# A nanobody against the helix and strands of a PadR regulator

The target is a PadR family transcriptional regulator from Eubacteriales, possibly a single domain of it. The site spans a helix, the loop after it and the neighbouring strands. All structures and outcomes here were computed, and none was tested experimentally.

Target: MMLSKRQTDLTIYILLALLKEPLKGYDISKKVTRISEGEVKTLNASPYAKLKKMLEQELIEVTEEVNENRRIIYYGITEKGRHTIYEELNKLEVLISRIKKNTEGYE

Starting nanobody: EVQLVESGGGLVQAGGSLRLSCAASGSVYEVVQSRWYRQAPGKQRELVASIRIKSSIKYVDSVKGRFTISRDNAENTLYLQMNSLKPEDTAVYYCWDVQVDDTIYVYWGQGTQVTVSS

The two are predicted to dock like this:
């Protein structure tokens, strides 16, 4: 599970990008850049290596493809993907709580 | 090049059963999702059943309890067991795969006709 910090951030940002609606790969990259305010390097050349891994992990799924001449694939978040976001949120909240507790009283 | 070929369609009386198969040929990569769709005359293609390889199975409400999707990963074959068939199930049935390698592939079968007589 524990990838580099950069890989973990990208996974979470991709899942966040897909919370509202399914998106095609290019739109995922744009939304990740927007949500992360540029801090997470996007899938500039090819998102497919990361999206492939997330499909294998069942964090996302293909929802549809559009058309015969150029195949455009749309990706959606799964229930496992949603759960992963909230697991990460809970983990961060616990860390924040511990930091706050252990810094209180140092005035 | 991967080709998906459905079989097992045909004419059946209401209340009967059919088992559809979808065989994949060629250089089949890792399959991560499979689905059955159907399209009745004059209607849009609709999802019937889907399976994600590791656990998740879903059905449209109209077929729950009557249809069963399954996959034989060793033979790269997708199945749809259809029981208690109704005239409303009459349609062309299509299989659909998502396969992954160094990119993501989506394949459709050519379709197989299922006709349920009253």
């Amino acid at each position: 599970m524990m990838l580099s910090k950069r890989q973990t951030d990208l996974t979470i940002y991709i899942l966040l990008a897909l919370l509202k609606e399914p998106l095609k790969g290019y739109d995922i990259s744009k939304k990740v850049t927007r949500i992360s305010e540029g801090e997470v390097k996007t899938l500039n050349a090819s998102p497919y290596a990361k999206l492939k891994k997330m499909l294998e992990q069942e964090l996302i799924e293909v929802t549809e493809e559009v058309n015969e001449n150029r195949r455009i694939i749309y990706y959606g978040i799964t229930e496992k993907g949603r759960h992963t976001i909230y697991e990460e949120l809970n983990k961060l909240e616990v860390l924040i709580s511990r930091i706050k507790k252990n810094t209180e009283g140092y005035e | 090049e991967v080709q998906l070929v459905e079989s097992g369609g045909g004419l059946v009386q209401a209340g009967g059963s059919l088992r559809l198969s979808c065989a994949a040929s060629g250089s089949v990569y890792e399959v991560v999702q499979s689905r059955w769709y159907r399209q009745a005359p004059g209607k849009q293609r609709e999802l019937v059943a889907s399976i994600r390889i590791k656990s998740s199975i879903k059905y449209v409400d109209s077929v729950k309890g009557r249809f069963t999707i399954s996959r034989d990963n060793a033979e790269n074959t997708l199945y749809l067991q259809m029981n208690s068939l109704k005239p409303e199930d009459t349609a062309v049935y299509y299989c659909w795969d998502v396969q992954v390698d160094d990119t993501i592939y989506v394949y459709w079968g050519q379709g197989t006709q299922v006709t349920v007589s009253s």

Numbering runs sequentially along each chain, not by an antibody scheme. Substituted residues are the binder's and their contact partners the target's. Each step began from the reference, the best design so far.

## The helix face

The first step was Glu30Asn/Arg35His/Asp102Glu/Ile104Trp. Glu30 lay against the like-charged Glu56, Arg35 hydrogen-bonded to the Val62 and Thr63 backbone, Asp102 had no steady partner, and Ile104 nestled among Tyr48, Leu51, Leu55 and Tyr75. The change sharply decreased predicted affinity. No reliable pose emerged; tryptophan may have been too bulky, but no substitution could be singled out.

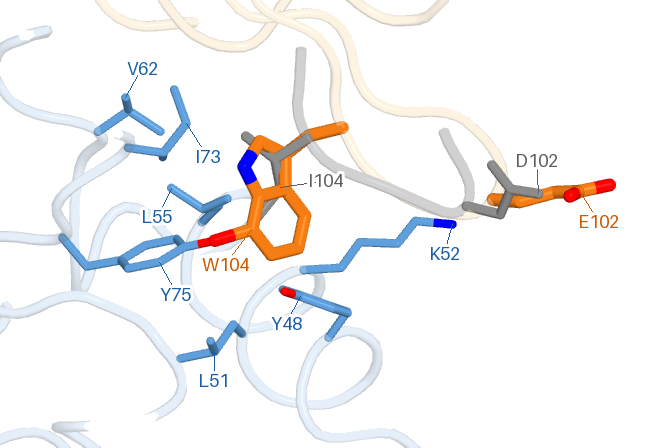
Ile104Trp and Asp102Glu near target Tyr48, Leu51, Leu55 and Tyr75, with old side chains gray, new ones orange and target residues blue. Throughout, dashed lines are the polar contacts of just the one model drawn; some don't hold up in repeat predictions, and the text doesn't count them.

Glu30Lys/Thr103Gly changed the glutamate beside Glu56 and a threonine that grazed Tyr48. Against the starting design, it raised modelled affinity and became the reference. Lys30 still leaned on Glu56, while Gly103 had no steady contact. Relief of charge repulsion or a more flexible CDR3 could each have contributed.

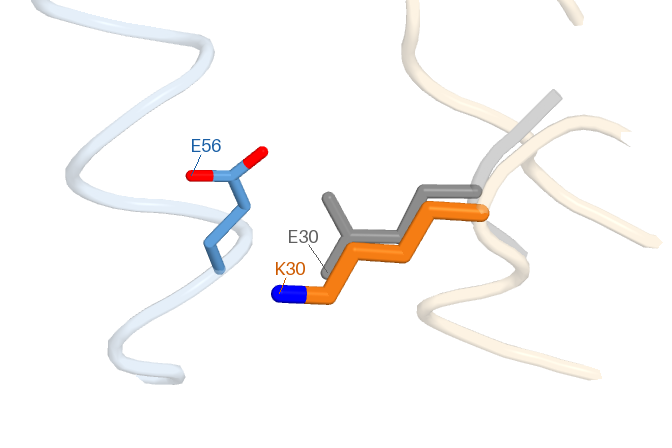
Glu30Lys beside target Glu56.

Lys30Glu/Ser55Asn reversed the charge facing Glu56 and replaced a serine that hydrogen-bonded to Glu58. Affinity was expected to stay about level, and the reference stood. The like-charge pairing returned and Asn55 lost hold of Glu58, which suggested that neither the charge at binder position 30 nor those bonds was decisive.

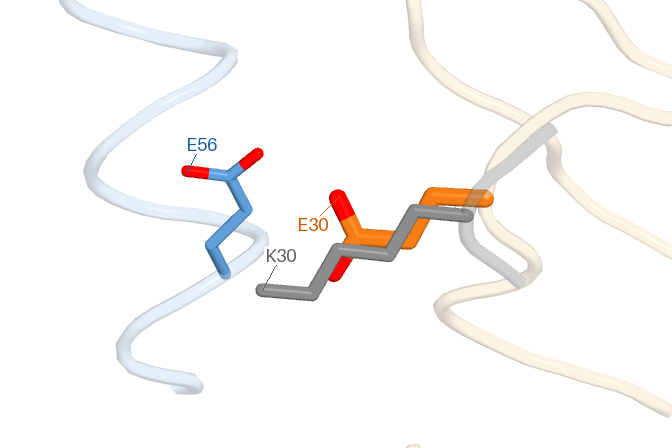
Lys30Glu beside target Glu56.

## The strands and the Glu58 loop

In Arg35Tyr/Ile53His/Ser55Tyr/Val106Thr, the original residues had bonded to the Val62 and Thr63 backbone (Arg35), bonded to Glu58 (Ile53 and Ser55), and rested on Glu65 and Ile73 (Val106). The set was predicted to reduce affinity greatly. Tyr35 reached Val62 but not Thr63, and Tyr55 had no steady partner. New hydrogen bonds from His53 to Glu58 and Thr106 to Glu65 apparently did not compensate.

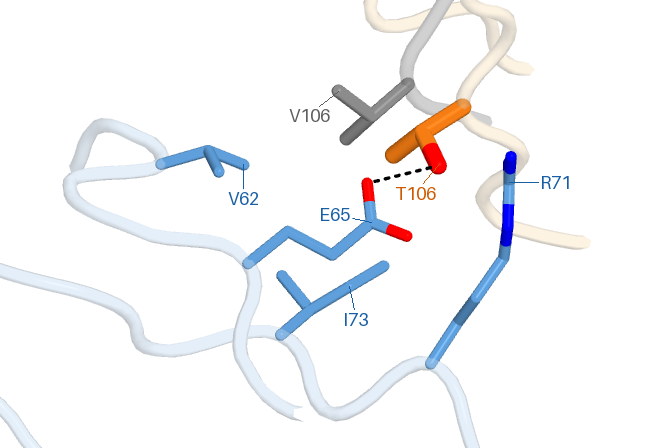
Val106Thr among target Val62, Glu65, Arg71 and Ile73.

Next came Lys30Tyr/Arg52Ser/Ile104Leu/Tyr105Lys. Lys30 touched Glu56, Arg52 formed salt bridges with Glu58 and Glu61, Ile104 sat between helix and strand against Leu51, Lys52, Leu55, Ile73 and Tyr75, and Tyr105 brushed Arg71. The computed complex was strongly destabilized. Without a credible pose, leucine's different branching was only one possible cause.

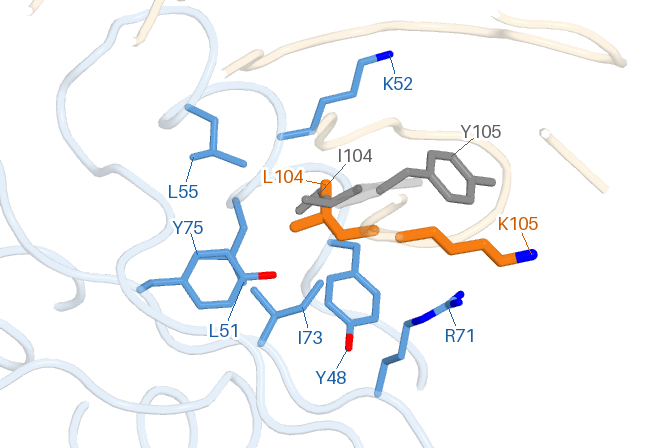
Ile104Leu and Tyr105Lys near target Leu55, Arg71, Ile73 and Tyr75.

Val100Pro/Val106Leu altered the valines lying against Lys52 and Glu56, and against Glu65 and Ile73, respectively. Predicted affinity fell steeply, and the binder could not be placed with confidence. Proline may have distorted CDR3, or leucine may have crowded the strands.

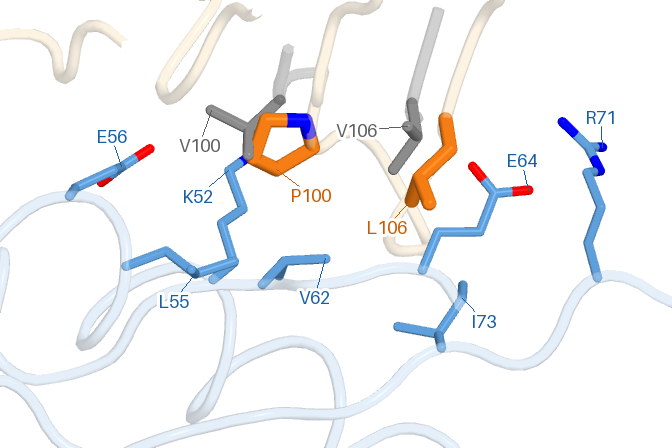
Val100Pro and Val106Leu near target Lys52, Glu56 and Ile73.

Arg52Ser/Ile53Ser removed the arginine paired with Glu58 and Glu61 and an isoleucine whose backbone bonded to Glu58. Modelled affinity remained near baseline, so the reference was kept. Both serines hydrogen-bonded to Glu58, suggesting that small polar groups could stand in for the salt bridges.

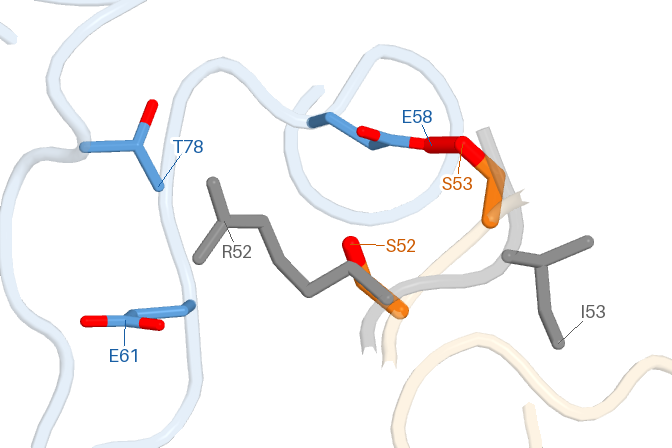
Arg52Ser and Ile53Ser near target Glu58, Glu61 and Thr78.

## CDR1 and CDR3 across the site

Lys30His/Gln33Arg changed the contact with Glu56 and a glutamine that lay along Glu61 and Val62, bonding to the Val62 backbone. Affinity was expected to drop a long way. No dependable pose was found, although arginine might have seemed a natural partner for Glu61.

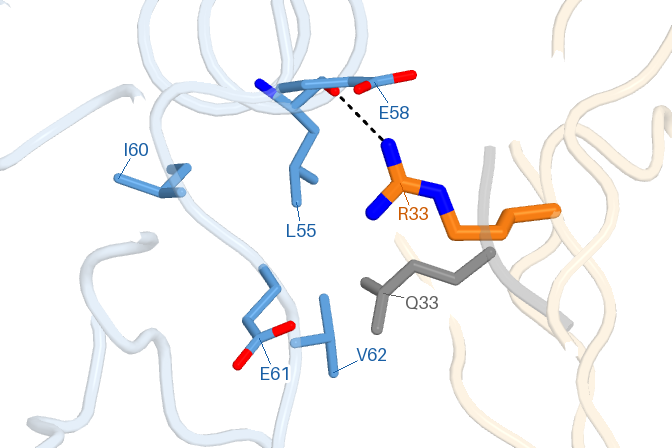
Gln33Arg near target Glu58, Glu61 and Val62.

Val98Phe/Ile104Val/Tyr105His/Val106Ile reworked CDR3, where Val98 touched Val62, Ile104 filled the hydrophobic patch, Tyr105 skimmed Arg71 and Val106 met Glu65 and Ile73. Compared with the reference, it was predicted to bind far more weakly. The pose was uncertain; resizing several nonpolar side chains at once may have spoiled the fit.

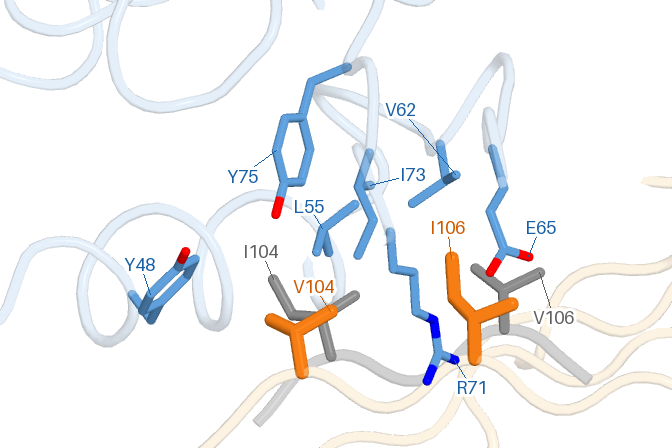
Ile104Val and Val106Ile near target Leu55, Glu65, Ile73 and Tyr75.

Lys30Tyr/Gln33Arg revisited the residues facing Glu56 and the Glu61–Val62 stretch. It greatly destabilized the modelled complex, leaving no trustworthy pose. Arg33 was common to both poor CDR1 pairs, perhaps being too long for the glutamine's backbone bond, but each pair also put a ring at binder position 30.

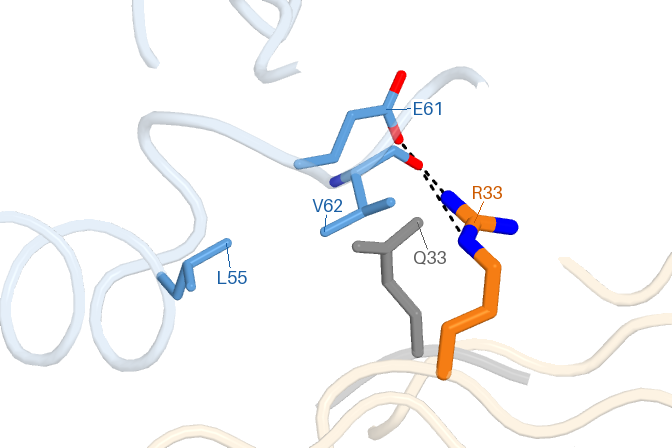
Gln33Arg near target Leu55, Glu61 and Val62.

## CDR2 and the hydrophobic patch

In Lys54Phe/Val100Ile, the lysine had bonded to the Glu56 backbone and contacted Glu58, and the valine had touched Lys52 and Glu56. Predicted affinity hardly changed, and the reference stayed. Phe54 kept only the Glu58 contacts, Ile100 traded Glu56 for Leu55, and binder Arg35 gained a salt bridge to Glu61. Gains and losses may have cancelled.

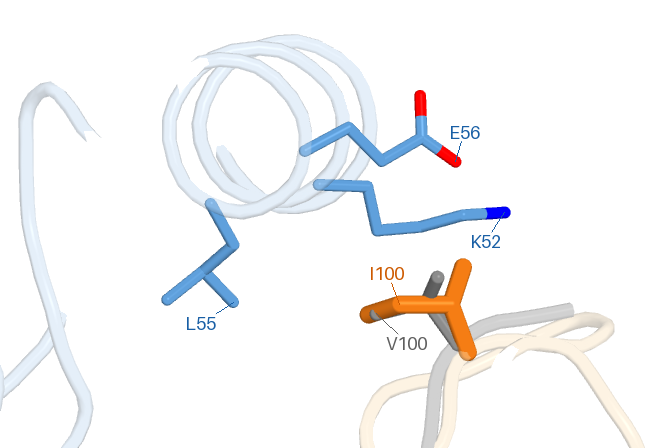
Val100Ile near target Lys52, Leu55 and Glu56.

Arg52Asn/Ile104Glu replaced the partner of Glu58 and Glu61 and the isoleucine in the hydrophobic patch. This lowered computed affinity greatly. The pose shifted, and Asn52 scarcely reached Glu58. Glu104 hydrogen-bonded to Tyr75 but left Leu51, Lys52 and Leu55. Since serine had been tolerated at binder position 52, a charge in the nonpolar patch was the likelier cause.

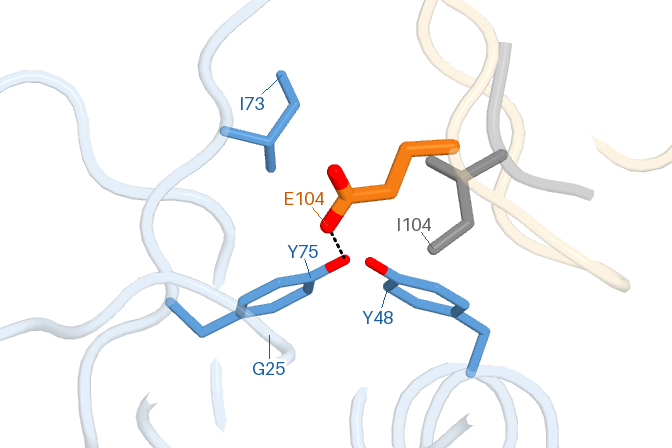
Ile104Glu near target Tyr48, Ile73 and Tyr75, with the old binder laid onto the new pose.

Val32Ala/Ser55Tyr/Tyr105His/Val106Ile changed residues that met Glu56, Glu58, Arg71 and the Glu65–Ile73 pair, respectively. Affinity was expected to decrease severely. No convincing pose remained, so contacts offered no explanation, although all but Val32Ala had appeared in earlier poor combinations.

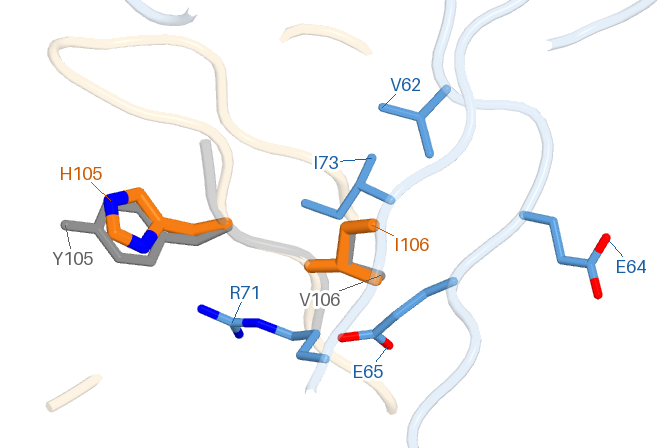
Val106Ile and Tyr105His near target Glu65, Arg71 and Ile73, with the variant laid onto the earlier design's pose.

## The strand backbone and Lys52

Arg35Thr/Ser55Tyr/Val100Thr/Val106Asn altered the bonds to the Val62–Thr63 backbone and Glu58, along with the valines on the helix and strands. It was predicted to reduce affinity heavily. The binder shifted: Thr35 and Tyr55 had no steady partners, and Asn106 only grazed Glu64 and Ile73. Thr100 bonded to Glu56, but the loosened grip on the strands probably mattered more.

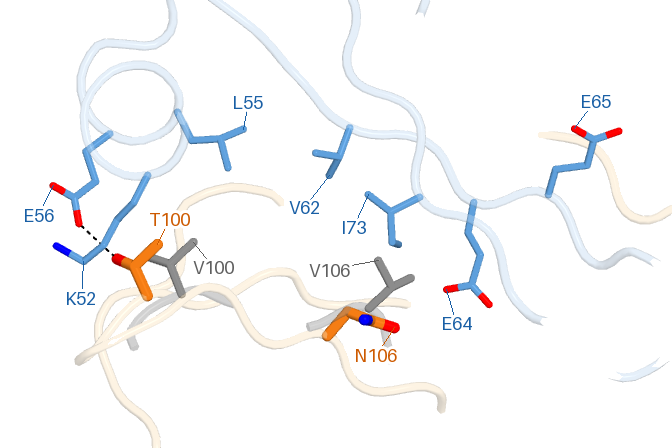
Val100Thr and Val106Asn near target Lys52, Glu56, Glu64 and Ile73.

Arg35Thr/Asp101Val changed that same arginine and an aspartate whose backbone bonded to Lys52. The modelled complex was plainly destabilized, though less severely. Val101 kept the backbone bond, whereas Thr35 made no steady contact, and binder Gln33 lost Glu61. Threonine was probably too short to reach the strand.

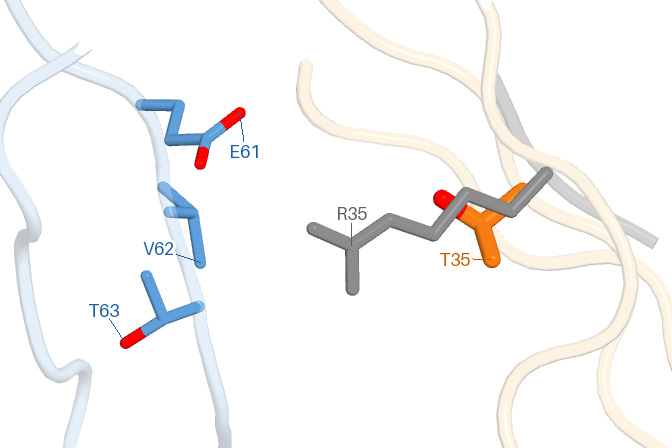
Arg35Thr near target Glu61, Val62 and Thr63.

In Arg52Thr/Lys54His/Val100Leu/Asp101Ser, Arg52 had paired with Glu58 and Glu61, Lys54 had bonded to Glu56 and Glu58, Val100 had touched Lys52 and Glu56, and Asp101 had bonded to Lys52. The change increased predicted affinity and became the reference. Thr52 hydrogen-bonded to Glu58, His54 lay against Gln57 and Glu58, and Ser101 kept the backbone bond. Leu100 added Leu55 without giving up Glu56, and binder Ile104 regained Tyr48. Fuller packing on the helix was a plausible reason, though no substitution was isolated.

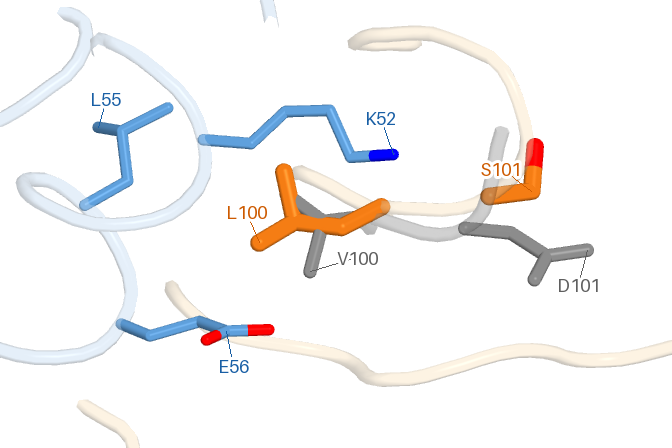
Val100Leu and Asp101Ser near target Lys52, Leu55 and Glu56.

## What the site favors

The best design overall carried Glu30Lys/Arg52Thr/Lys54His/Val100Leu/Asp101Ser/Thr103Gly. It was predicted to bind better than the start, with moderate confidence in its interface.

Final nanobody: EVQLVESGGGLVQAGGSLRLSCAASGSVYKVVQSRWYRQAPGKQRELVASITIHSSIKYVDSVKGRFTISRDNAENTLYLQMNSLKPEDTAVYYCWDVQLSDGIYVYWGQGTQVTVSS

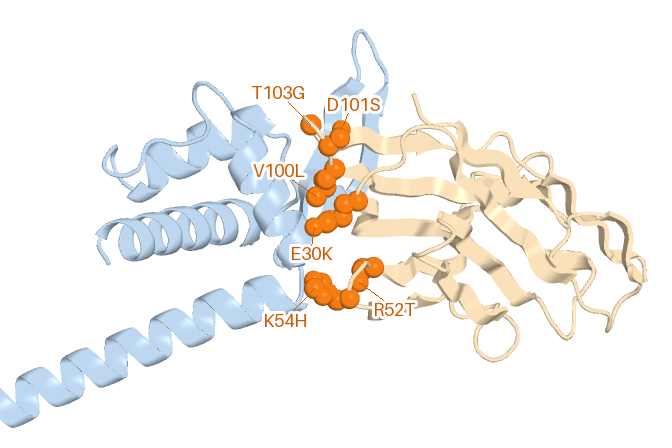
The final complex, with the target pale blue, the binder pale orange and side chains that differ from the start as orange spheres.

The predictions favored a nonpolar CDR3 core: Ile104 in the patch around target Leu51, Leu55, Ile73 and Tyr75, Val106 on Ile73, and an aliphatic residue at binder position 100, leucine in the best design, against the helix. They also favored keeping binder Gln33 and Arg35, whose polar side chains reached the target's strand backbone. Binder Trp96 and Val98 covered target Val62, and Trp108 bonded to Glu65, though neither tryptophan was varied.

The edges appeared more forgiving. A small hydroxyl at binder position 52 sufficed for target Glu58, and position 101 bonded through its backbone. Binder Lys30 ended in a salt bridge with target Glu56, although glutamate had been tolerated there.

The predictions argued against charge at binder position 104, a short residue at 35, arginine at 33, tyrosine at 55, rings at 30, proline at 100, and replacing Ile104 or Val106 even conservatively. Each warning came from combined substitutions, so none was established for a position alone.